A tyrosine, flanked on its helix by two acidic side chains, is the landmark of this site on an AcrR-family transcriptional regulator from Actinomycetes. The binder is a nanobody. Nothing here was measured in a lab: the structures and outcomes are all computed predictions.

Target sequence: MALNGRKAQAARNDEIIVAAAREVFIADPSAPIAAVADHAGVGISALYRRYPSKDDLLRKLCFDGLMTHIETLEAALADDGDAWTVFETFMRRVVEKDTHSITIALAGKFTPSEELYDAAARAGRLGTELMDRTRKAGAIRADFSDADLGAVFEQLAAIHIGDEERTSALRQRYLTLVLDGLRTATTPLPGTPPTLEERAQRWAVP

Starting nanobody: EVQLVESGGGVVQPGGSLRLSCVASRINISYFPMAWYRQTPGNQRDWLATINPKGSTNYADSVKGRFTVSRDNAKNTVYLQMNSLRPEDTALYYCRDKWNDYWGQGTLVTVSS

In silico complex, binder last:
Amino acid sequence: MALNGRKAQAARNDEIIVAAAREVFIADPSAPIAAVADHAGVGISALYRRYPSKDDLLRKLCFDGLMTHIETLEAALADDGDAWTVFETFMRRVVEKDTHSITIALAGKFTPSEELYDAAARAGRLGTELMDRTRKAGAIRADFSDADLGAVFEQLAAIHIGDEERTSALRQRYLTLVLDGLRTATTPLPGTPPTLEERAQRWAVP
Amino acid sequence: EVQLVESGGGVVQPGGSLRLSCVASRINISYFPMAWYRQTPGNQRDWLATINPKGSTNYADSVKGRFTVSRDNAKNTVYLQMNSLRPEDTALYYCRDKWNDYWGQGTLVTVSS
């Protein structure tokens, strides 16, 4: 079917554009859209045909990150295995896929779509469900909250040392320290976790 | 805990107007996208309008031009101004914090000829 070839090429071009945009905007959130076209090796008109504005592209990048996070949460929730092993696998997958670097870079740079808001709400509900299950099983320390989880991912996403492969390896190295501390509660966590307002302020559109 | 309480519903004739209010407690709505939905019996909740923290708004096609969402952060309140009401606007109207997924209990609007 001739449509299959055209649809396959369009899908491949979109994947190339999204990957290039992710690299460009993590490095420089203020970069012009033309830099994405250059990096992707596509014509500027082909880019605008798929993403009529920079905001459309930024929404897509953040939406894709949220969908990846949702998929990782869904996989963890569907796994009936040992609670710690499920939780550890989830944590390592989120860090490996690095769903947080793009949202940190682009926080406040665009107006979210209704679709993006719905995805964020779903990710939040699934995250709460996973955390509740894990704590109920006694697999992680009781004083670690849903609000603390996002801060762990954020601090690991802040690591940028060497190339992508080296950065990924270091994020996994330091995640191991965090996981050990989550499993074994020898010192109470000081203070209280972030409030909803404090978390929102760091991600809020200006 | 966190509460969203809608008010301002009632019975109105076609062509009439109502203003709904949603007062939040134990959460500061200035940080969050707030939205209005409506639901008729036997159907899912339909999104109507969103107001973002910075004040930008977005509307469903079915209400664009007739409904206006606004917020008063000092009163921790979101409003829905509904003009040119039609019998098909009869529904239970809900306020929602879209970021944290909090919902109000709803306020009933009846548009009857």

Numbering runs sequentially along each chain, not by an antibody scheme. The target's Tyr117 shares a helix with Glu114, Asp118, Ala121 and Arg125, and a second helical stretch, Leu196 to Trp203, leads into the tail. The nanobody's CDR1 lies mainly against that second stretch, CDR2 reaches Glu114, Tyr117 and the tail, and CDR3 spans both helices. Each design mutates the parent, the best nanobody so far, and is compared with it.

Pro33→Thr, in CDR1, ranks far worse. The proline rests against the target's Tyr117, whereas the mutant cannot be placed reliably on the target. Proline offers a nonpolar ring and restrains the backbone, and threonine may give up both advantages.

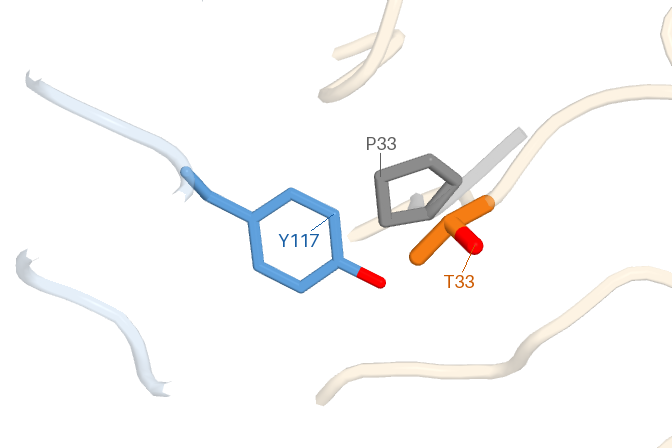
Pro33→Thr beside Tyr117, with the old side chain gray, the new one orange and target residues blue. These views use one predicted model apiece and draw its polar contacts as dashes; the text counts only contacts that most of the models share.

Tyr31→Phe + Phe32→Trp + Thr50→Ile is predicted to diminish binding greatly. In the parent, the CDR1 rings cover the target's Leu196, Glu197, Ala200 and Gln201, while Thr50 in CDR2 hydrogen-bonds to Glu114. Isoleucine cannot make that bond and tryptophan needs more room, but with no dependable pose the blame cannot be divided.

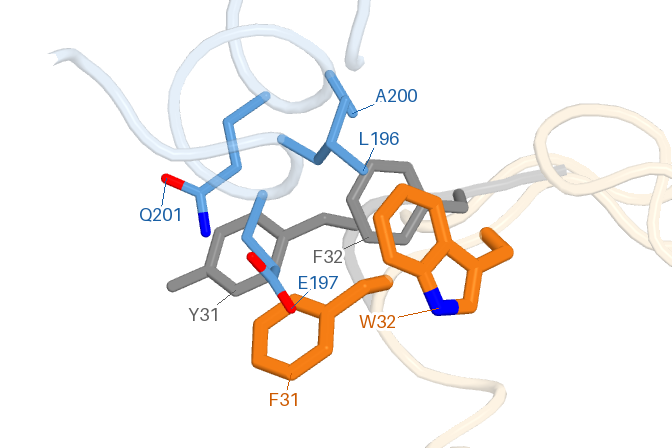
Tyr31→Phe and Phe32→Trp with the target's Leu196, Glu197, Ala200 and Gln201.

With Phe32→Trp + Ser56→Thr + Asp101→Asn, predicted binding is much weaker, and the placement is again uncertain. Ser56 in CDR2 has no steady contact to lose, but neutralizing Asp101 in CDR3 removes the charge that pairs with the target's Arg125. Tryptophan at 32 is also suspect, though never tested alone.

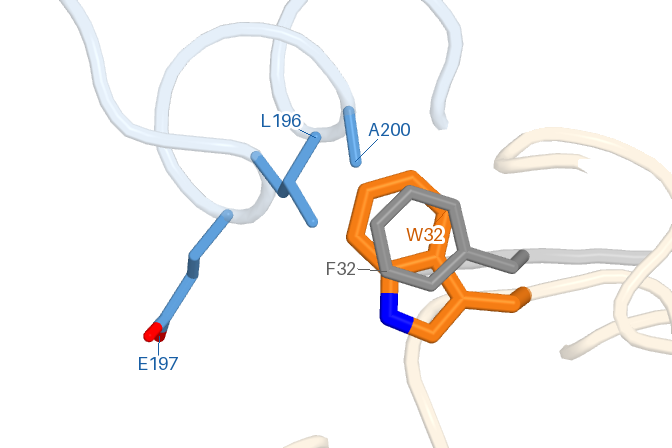
Phe32→Trp with the target's Leu196, Glu197 and Ala200.

Lys54→Tyr, in CDR2, is predicted to bind worse. Lysine lies along the target's Val205 and Pro206, hydrogen-bonding to the latter's backbone. Tyrosine keeps Val205, reaches Thr111 and Pro112, and bonds to the backbone of Trp203 instead. The binder's Asn52 meanwhile loses its hydrogen bond to Tyr117, so the ring's new contacts may come at a neighbor's expense.

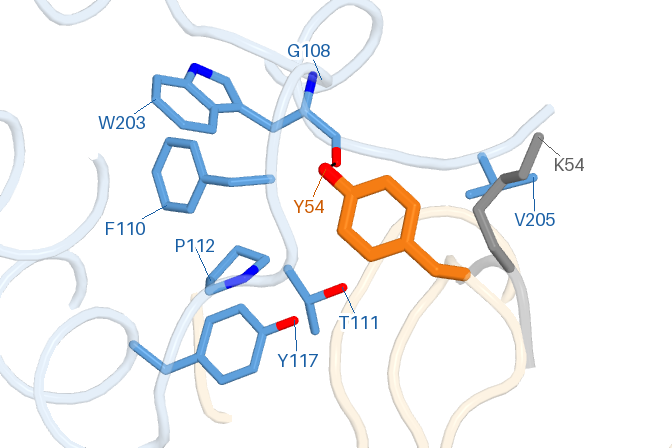
Lys54→Tyr among target residues including Thr111, Pro112, Tyr117, Trp203 and Val205.

Ile27→Thr + Tyr31→His + Tyr102→Phe ranks worse. In the parent, Ile27 in CDR1 and Tyr102 in CDR3 both touch the target's Leu196, and Tyr31 lies against Glu197 and Gln201. Smaller CDR1 side chains might cover this surface less well, but the modelled pose is too uncertain to tell.

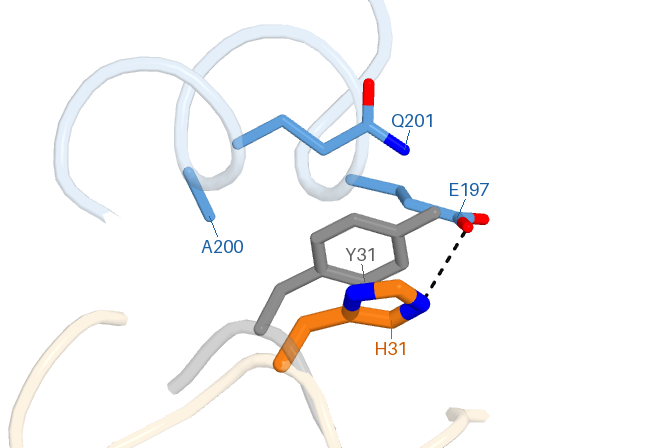
Tyr31→His with the target's Glu197, Ala200 and Gln201.

Lys98→Leu, in CDR3, is predicted to be harmless but no improvement, and is not kept. Leucine preserves the contact with the target's Tyr117 while giving up salt bridges to Glu114 and Asp118. Elsewhere, the binder's Trp99 gains Ala200, Asn28 leaves Glu197, and Asn52 loses its bond to Tyr117. Lysine's salt bridges may be worth little overall, since charged groups must shed water to pair.

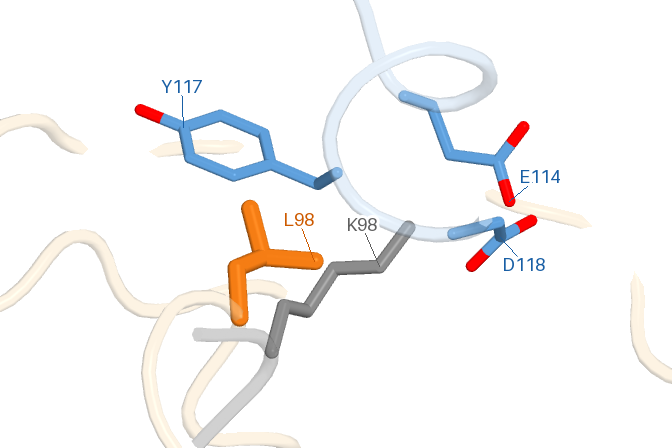
Lys98→Leu with the target's Glu114, Tyr117 and Asp118.

Asn52→Val + Lys54→Phe + Asp101→Tyr is predicted to be very harmful, and yields no trustworthy pose. The parent's residues make polar links to the target's Tyr117, Pro206 backbone and Arg125, respectively. Their replacements are more hydrophobic and carry no charge, a plausible problem that cannot be pinned on any one mutation.

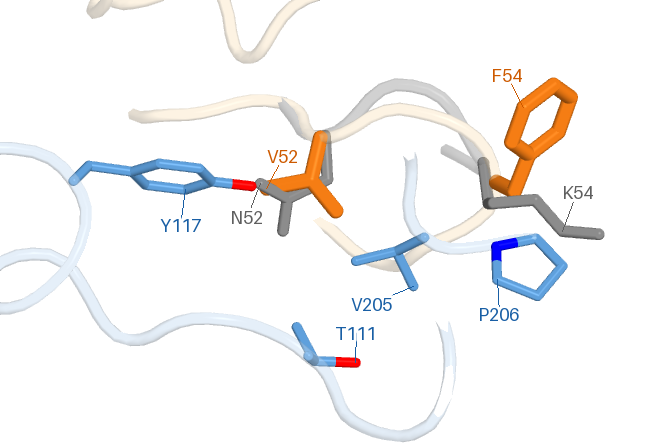
Asn52→Val and Lys54→Phe laid onto the parent's pose, with the target's Thr111, Tyr117, Val205 and Pro206.

Asn100→Ala, in CDR3, is predicted to boost binding, and this design becomes the parent. Both side chains touch the target's Leu196, but a methyl group suits leucine better than a polar amide does. The neighboring Trp99 trades Tyr117 for Arg199 and Ala200, suggesting that the smaller residue lets the loop settle against the second helix. The binder's Asn28 loses some contact with Glu197 but keeps its backbone hydrogen bond.

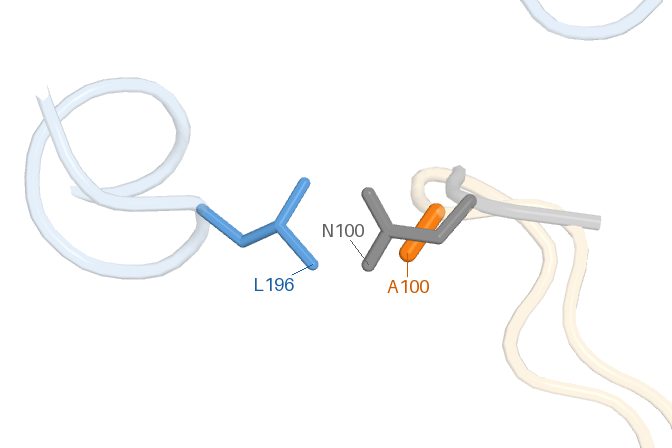
Asn100→Ala beside the target's Leu196.

Arg26→Lys leaves predicted binding about the same, and the parent stays. Either side chain at this CDR1 position only grazes the target's Glu197, so exchanging one positive residue for another probably has little to disturb.

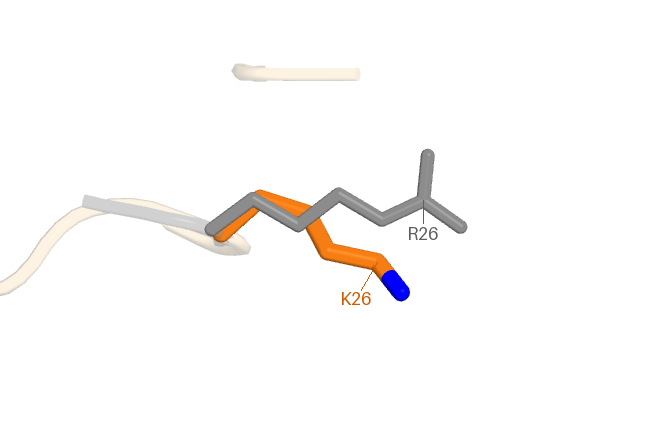
Arg26→Lys, with no target residue near enough to be drawn.

Asn52→Leu + Pro53→Gly + Ser56→Ala, all in CDR2, ranks far worse. In the parent, Asn52 hydrogen-bonds to the target's Tyr117, Pro53 meets Ala204, and Ser56 brushes Thr111. Leucine cannot supply that bond and glycine may loosen the loop, though the mutant has no reliable pose in which to check either idea.

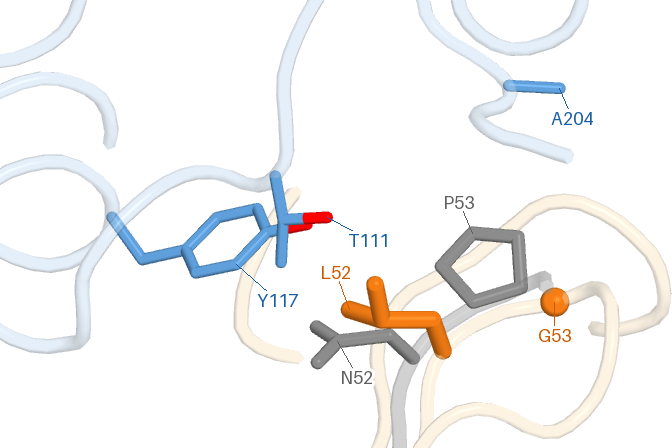
Asn52→Leu and Pro53→Gly with the target's Thr111, Tyr117 and Ala204.

Asp101→Gln is predicted to diminish binding. Glutamine still touches the target's Ala121 but loses the salt bridge to Arg125. Contacts also shift farther away: Glu114 exchanges hydrogen bonds from the binder's Trp47 and Thr50 for one from Tyr37, and CDR2 gains contacts with the tail. The missing charge is the likeliest cause, consistent with the poor results of the designs carrying asparagine or tyrosine here.

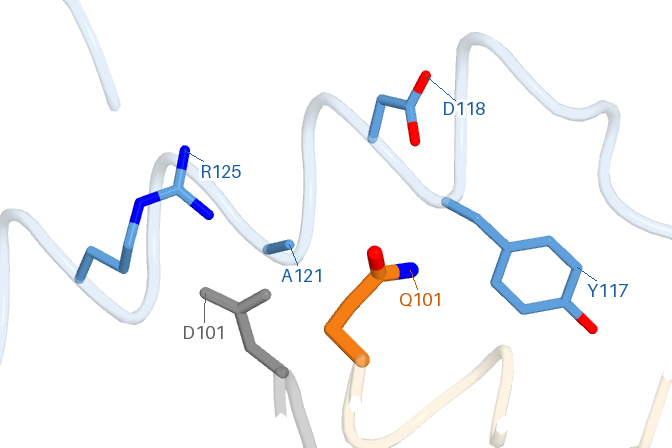
Asp101→Gln with the target's Tyr117, Asp118, Ala121 and Arg125.

Tyr31→Ile + Phe32→Val + Arg96→His is predicted to bind far worse. Isoleucine keeps the target's Glu197 and Gln201 but loses Ala204. Valine hardly reaches Ala200, where phenylalanine also covered Leu196 and Glu197. In CDR3, histidine makes no steady contact, giving up arginine's salt bridge to Asp118, and Lys54 loses a bond to the backbone of Val205. Lost coverage and lost charge pairing could both contribute.

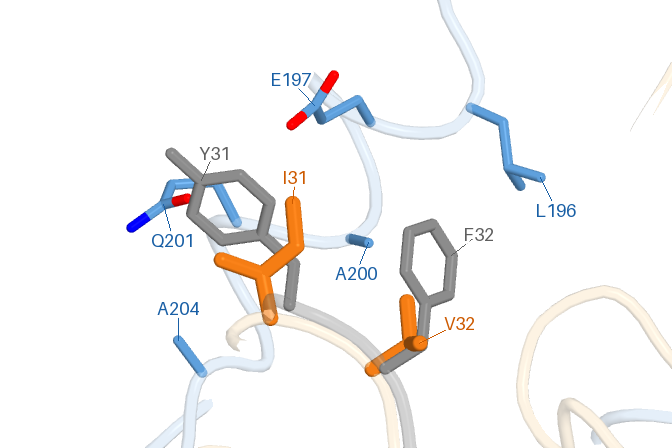
Tyr31→Ile and Phe32→Val with the target's Leu196, Glu197, Ala200, Gln201 and Ala204.

For Asn28→His + Trp99→Arg + Ala100→Ile, predicted binding is far weaker, with no clear placement. The parent's Asn28 has a backbone hydrogen bond to the target's Glu197, Trp99 lies against Arg199, Ala200 and Trp203, and Ala100 meets Leu196. Arginine would bring like charge toward Arg199 and isoleucine might crowd the loop, but neither effect is isolated.

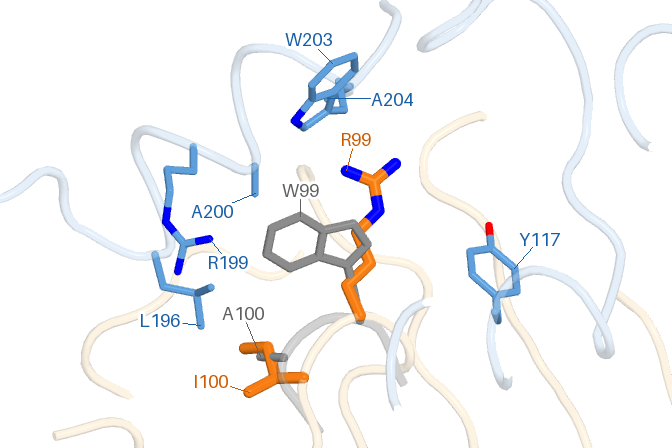
Trp99→Arg and Ala100→Ile among target residues including Leu196, Arg199, Ala200 and Trp203.

Asn52→Gln + Lys98→Leu + Tyr102→Phe ranks better, and all three mutations are carried forward. Glutamine keeps the hydrogen bond to the target's Tyr117 and extends to Val205, leucine stays against Tyr117 without lysine's salt bridges, and phenylalanine still meets Leu196. The binder's Ser56 gains a bond to the Pro206 backbone, while Trp47 and Thr50 lose theirs to Glu114, and Lys54 its bond to Val205. Leucine alone was neutral in an earlier parent, which hints at the other mutations or the combination as the source of the gain.

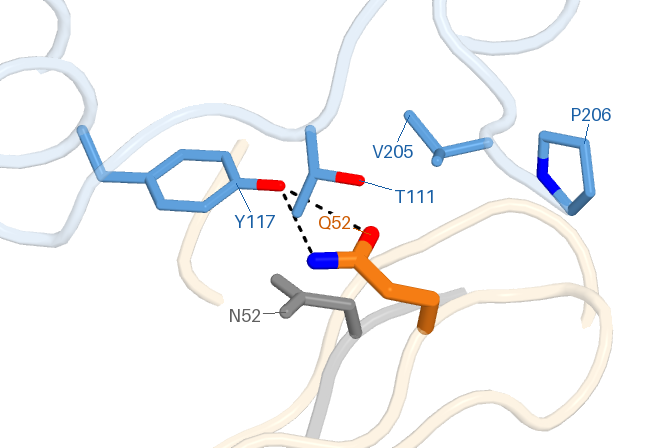
Asn52→Gln with the target's Thr111, Tyr117, Val205 and Pro206.

Tyr31→Lys is predicted to be harmful. The ring lies against the target's Glu197 and Gln201, whereas lysine only skims Ala200 and Gln201 and forms no salt bridge with the glutamate. The binder's Asn28 also loses its backbone bond to Glu197. A broad ring seems to serve this position better than an opposite charge.

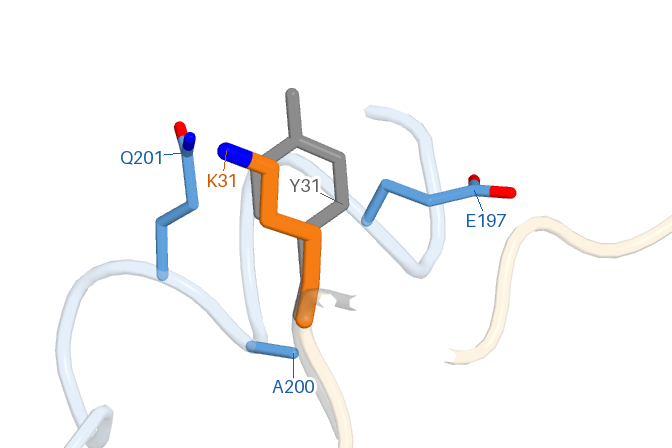
Tyr31→Lys with the target's Glu197, Ala200 and Gln201.

Ile27→Glu ranks far worse. Isoleucine only lightly touches the target's Leu196 and Glu197, and glutamate makes no steady contact. Yet the losses spread: the binder's Asn28 loses its bond to Glu197, Gln52 leaves Val205, and Pro53 leaves Ala204. Repulsion from Glu197 or a reshaped CDR1 could be responsible, since the slight original contact cannot explain so large a drop.

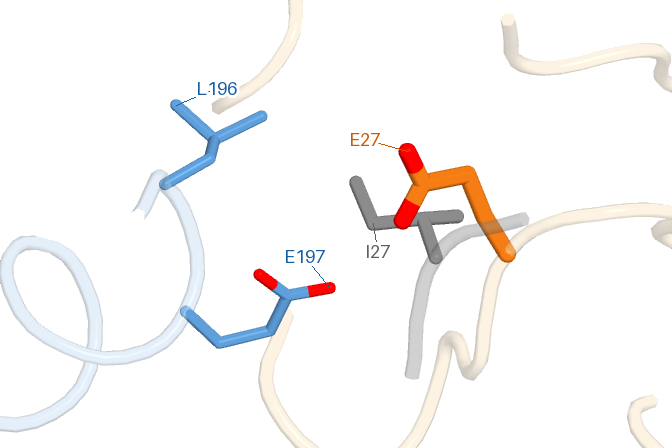
Ile27→Glu with the target's Leu196 and Glu197.

With Leu98→Ser, predicted binding is stronger, and the design takes over as parent. Serine retains the contact with the target's Tyr117 and adds a hydrogen bond to Glu114. The binder's Thr50 regains its bond to that glutamate, Arg96 forms a salt bridge with it, and Gln52 reaches Thr111. Unlike the longer lysine or leucine, a small hydroxyl side chain may bond to Glu114 while leaving room for other partners.

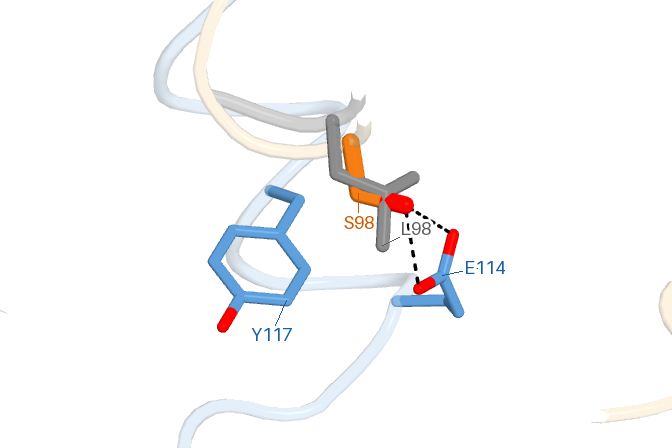
Leu98→Ser with the target's Glu114 and Tyr117.

Trp99→Phe ranks about the same and is not adopted. The smaller ring still meets the target's Arg199, Ala200 and Trp203. The binder's Ala100 gains contact with Leu196 as Asn28 loses its bond to Glu197. Either aromatic side chain appears adequate here.

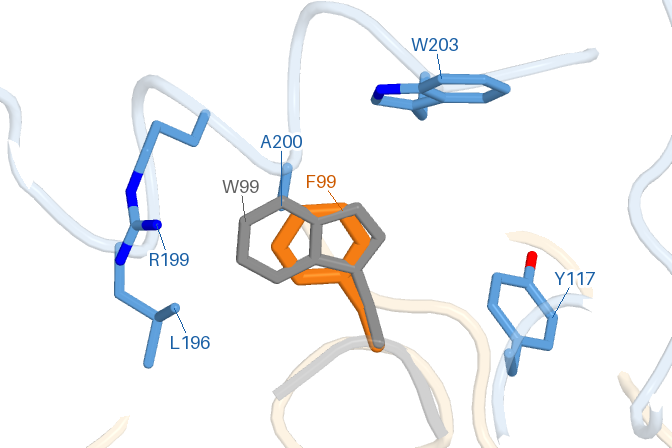
Trp99→Phe with the target's Tyr117, Leu196, Arg199, Ala200 and Trp203.

The best design overall carries Asn52→Gln + Lys98→Ser + Asn100→Ala + Tyr102→Phe. It ranks far better than the start, and its interface is predicted with confidence.

Final nanobody: EVQLVESGGGVVQPGGSLRLSCVASRINISYFPMAWYRQTPGNQRDWLATIQPKGSTNYADSVKGRFTVSRDNAKNTVYLQMNSLRPEDTALYYCRDSWADFWGQGTLVTVSS

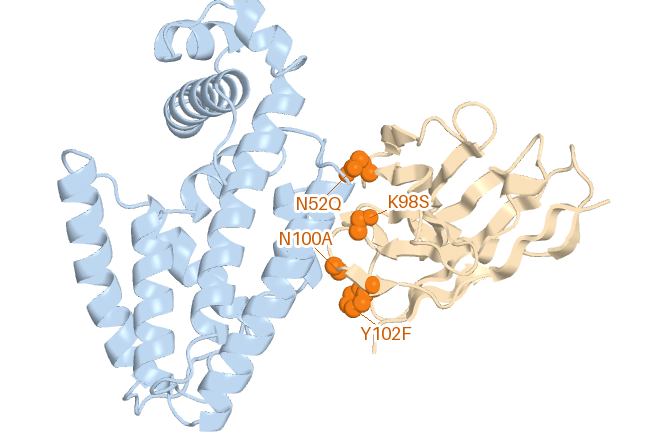
The final complex, with the target pale blue, the binder pale orange and the side chains that differ from the start as orange spheres.

Around the target's Tyr117, the predictions favor proline at binder position 33, a hydrogen-bonding amide at 52, and serine over leucine at 98. The acidic neighbors are met by polar partners: Tyr37, Thr50 and Ser98 hydrogen-bond to Glu114, and Arg96 pairs with both Glu114 and Asp118. The target's Arg125 appears to want a negative charge, supplied by Asp101.

Along the second helix, the predictions favor aromatic rings, with Tyr31 and Phe32 in CDR1 and tryptophan or phenylalanine at 99. Alanine is preferred to asparagine at 100, and Phe102 covers the target's Leu196. Toward the tail, Pro53 and Lys54 supply the contacts.

The single mutations to avoid, by these predictions, are glutamate at 27, lysine at 31, threonine at 33, tyrosine at 54 and glutamine at 101. Resizing Phe32 or making position 52 hydrophobic also looks risky, although that evidence comes only from combined mutations.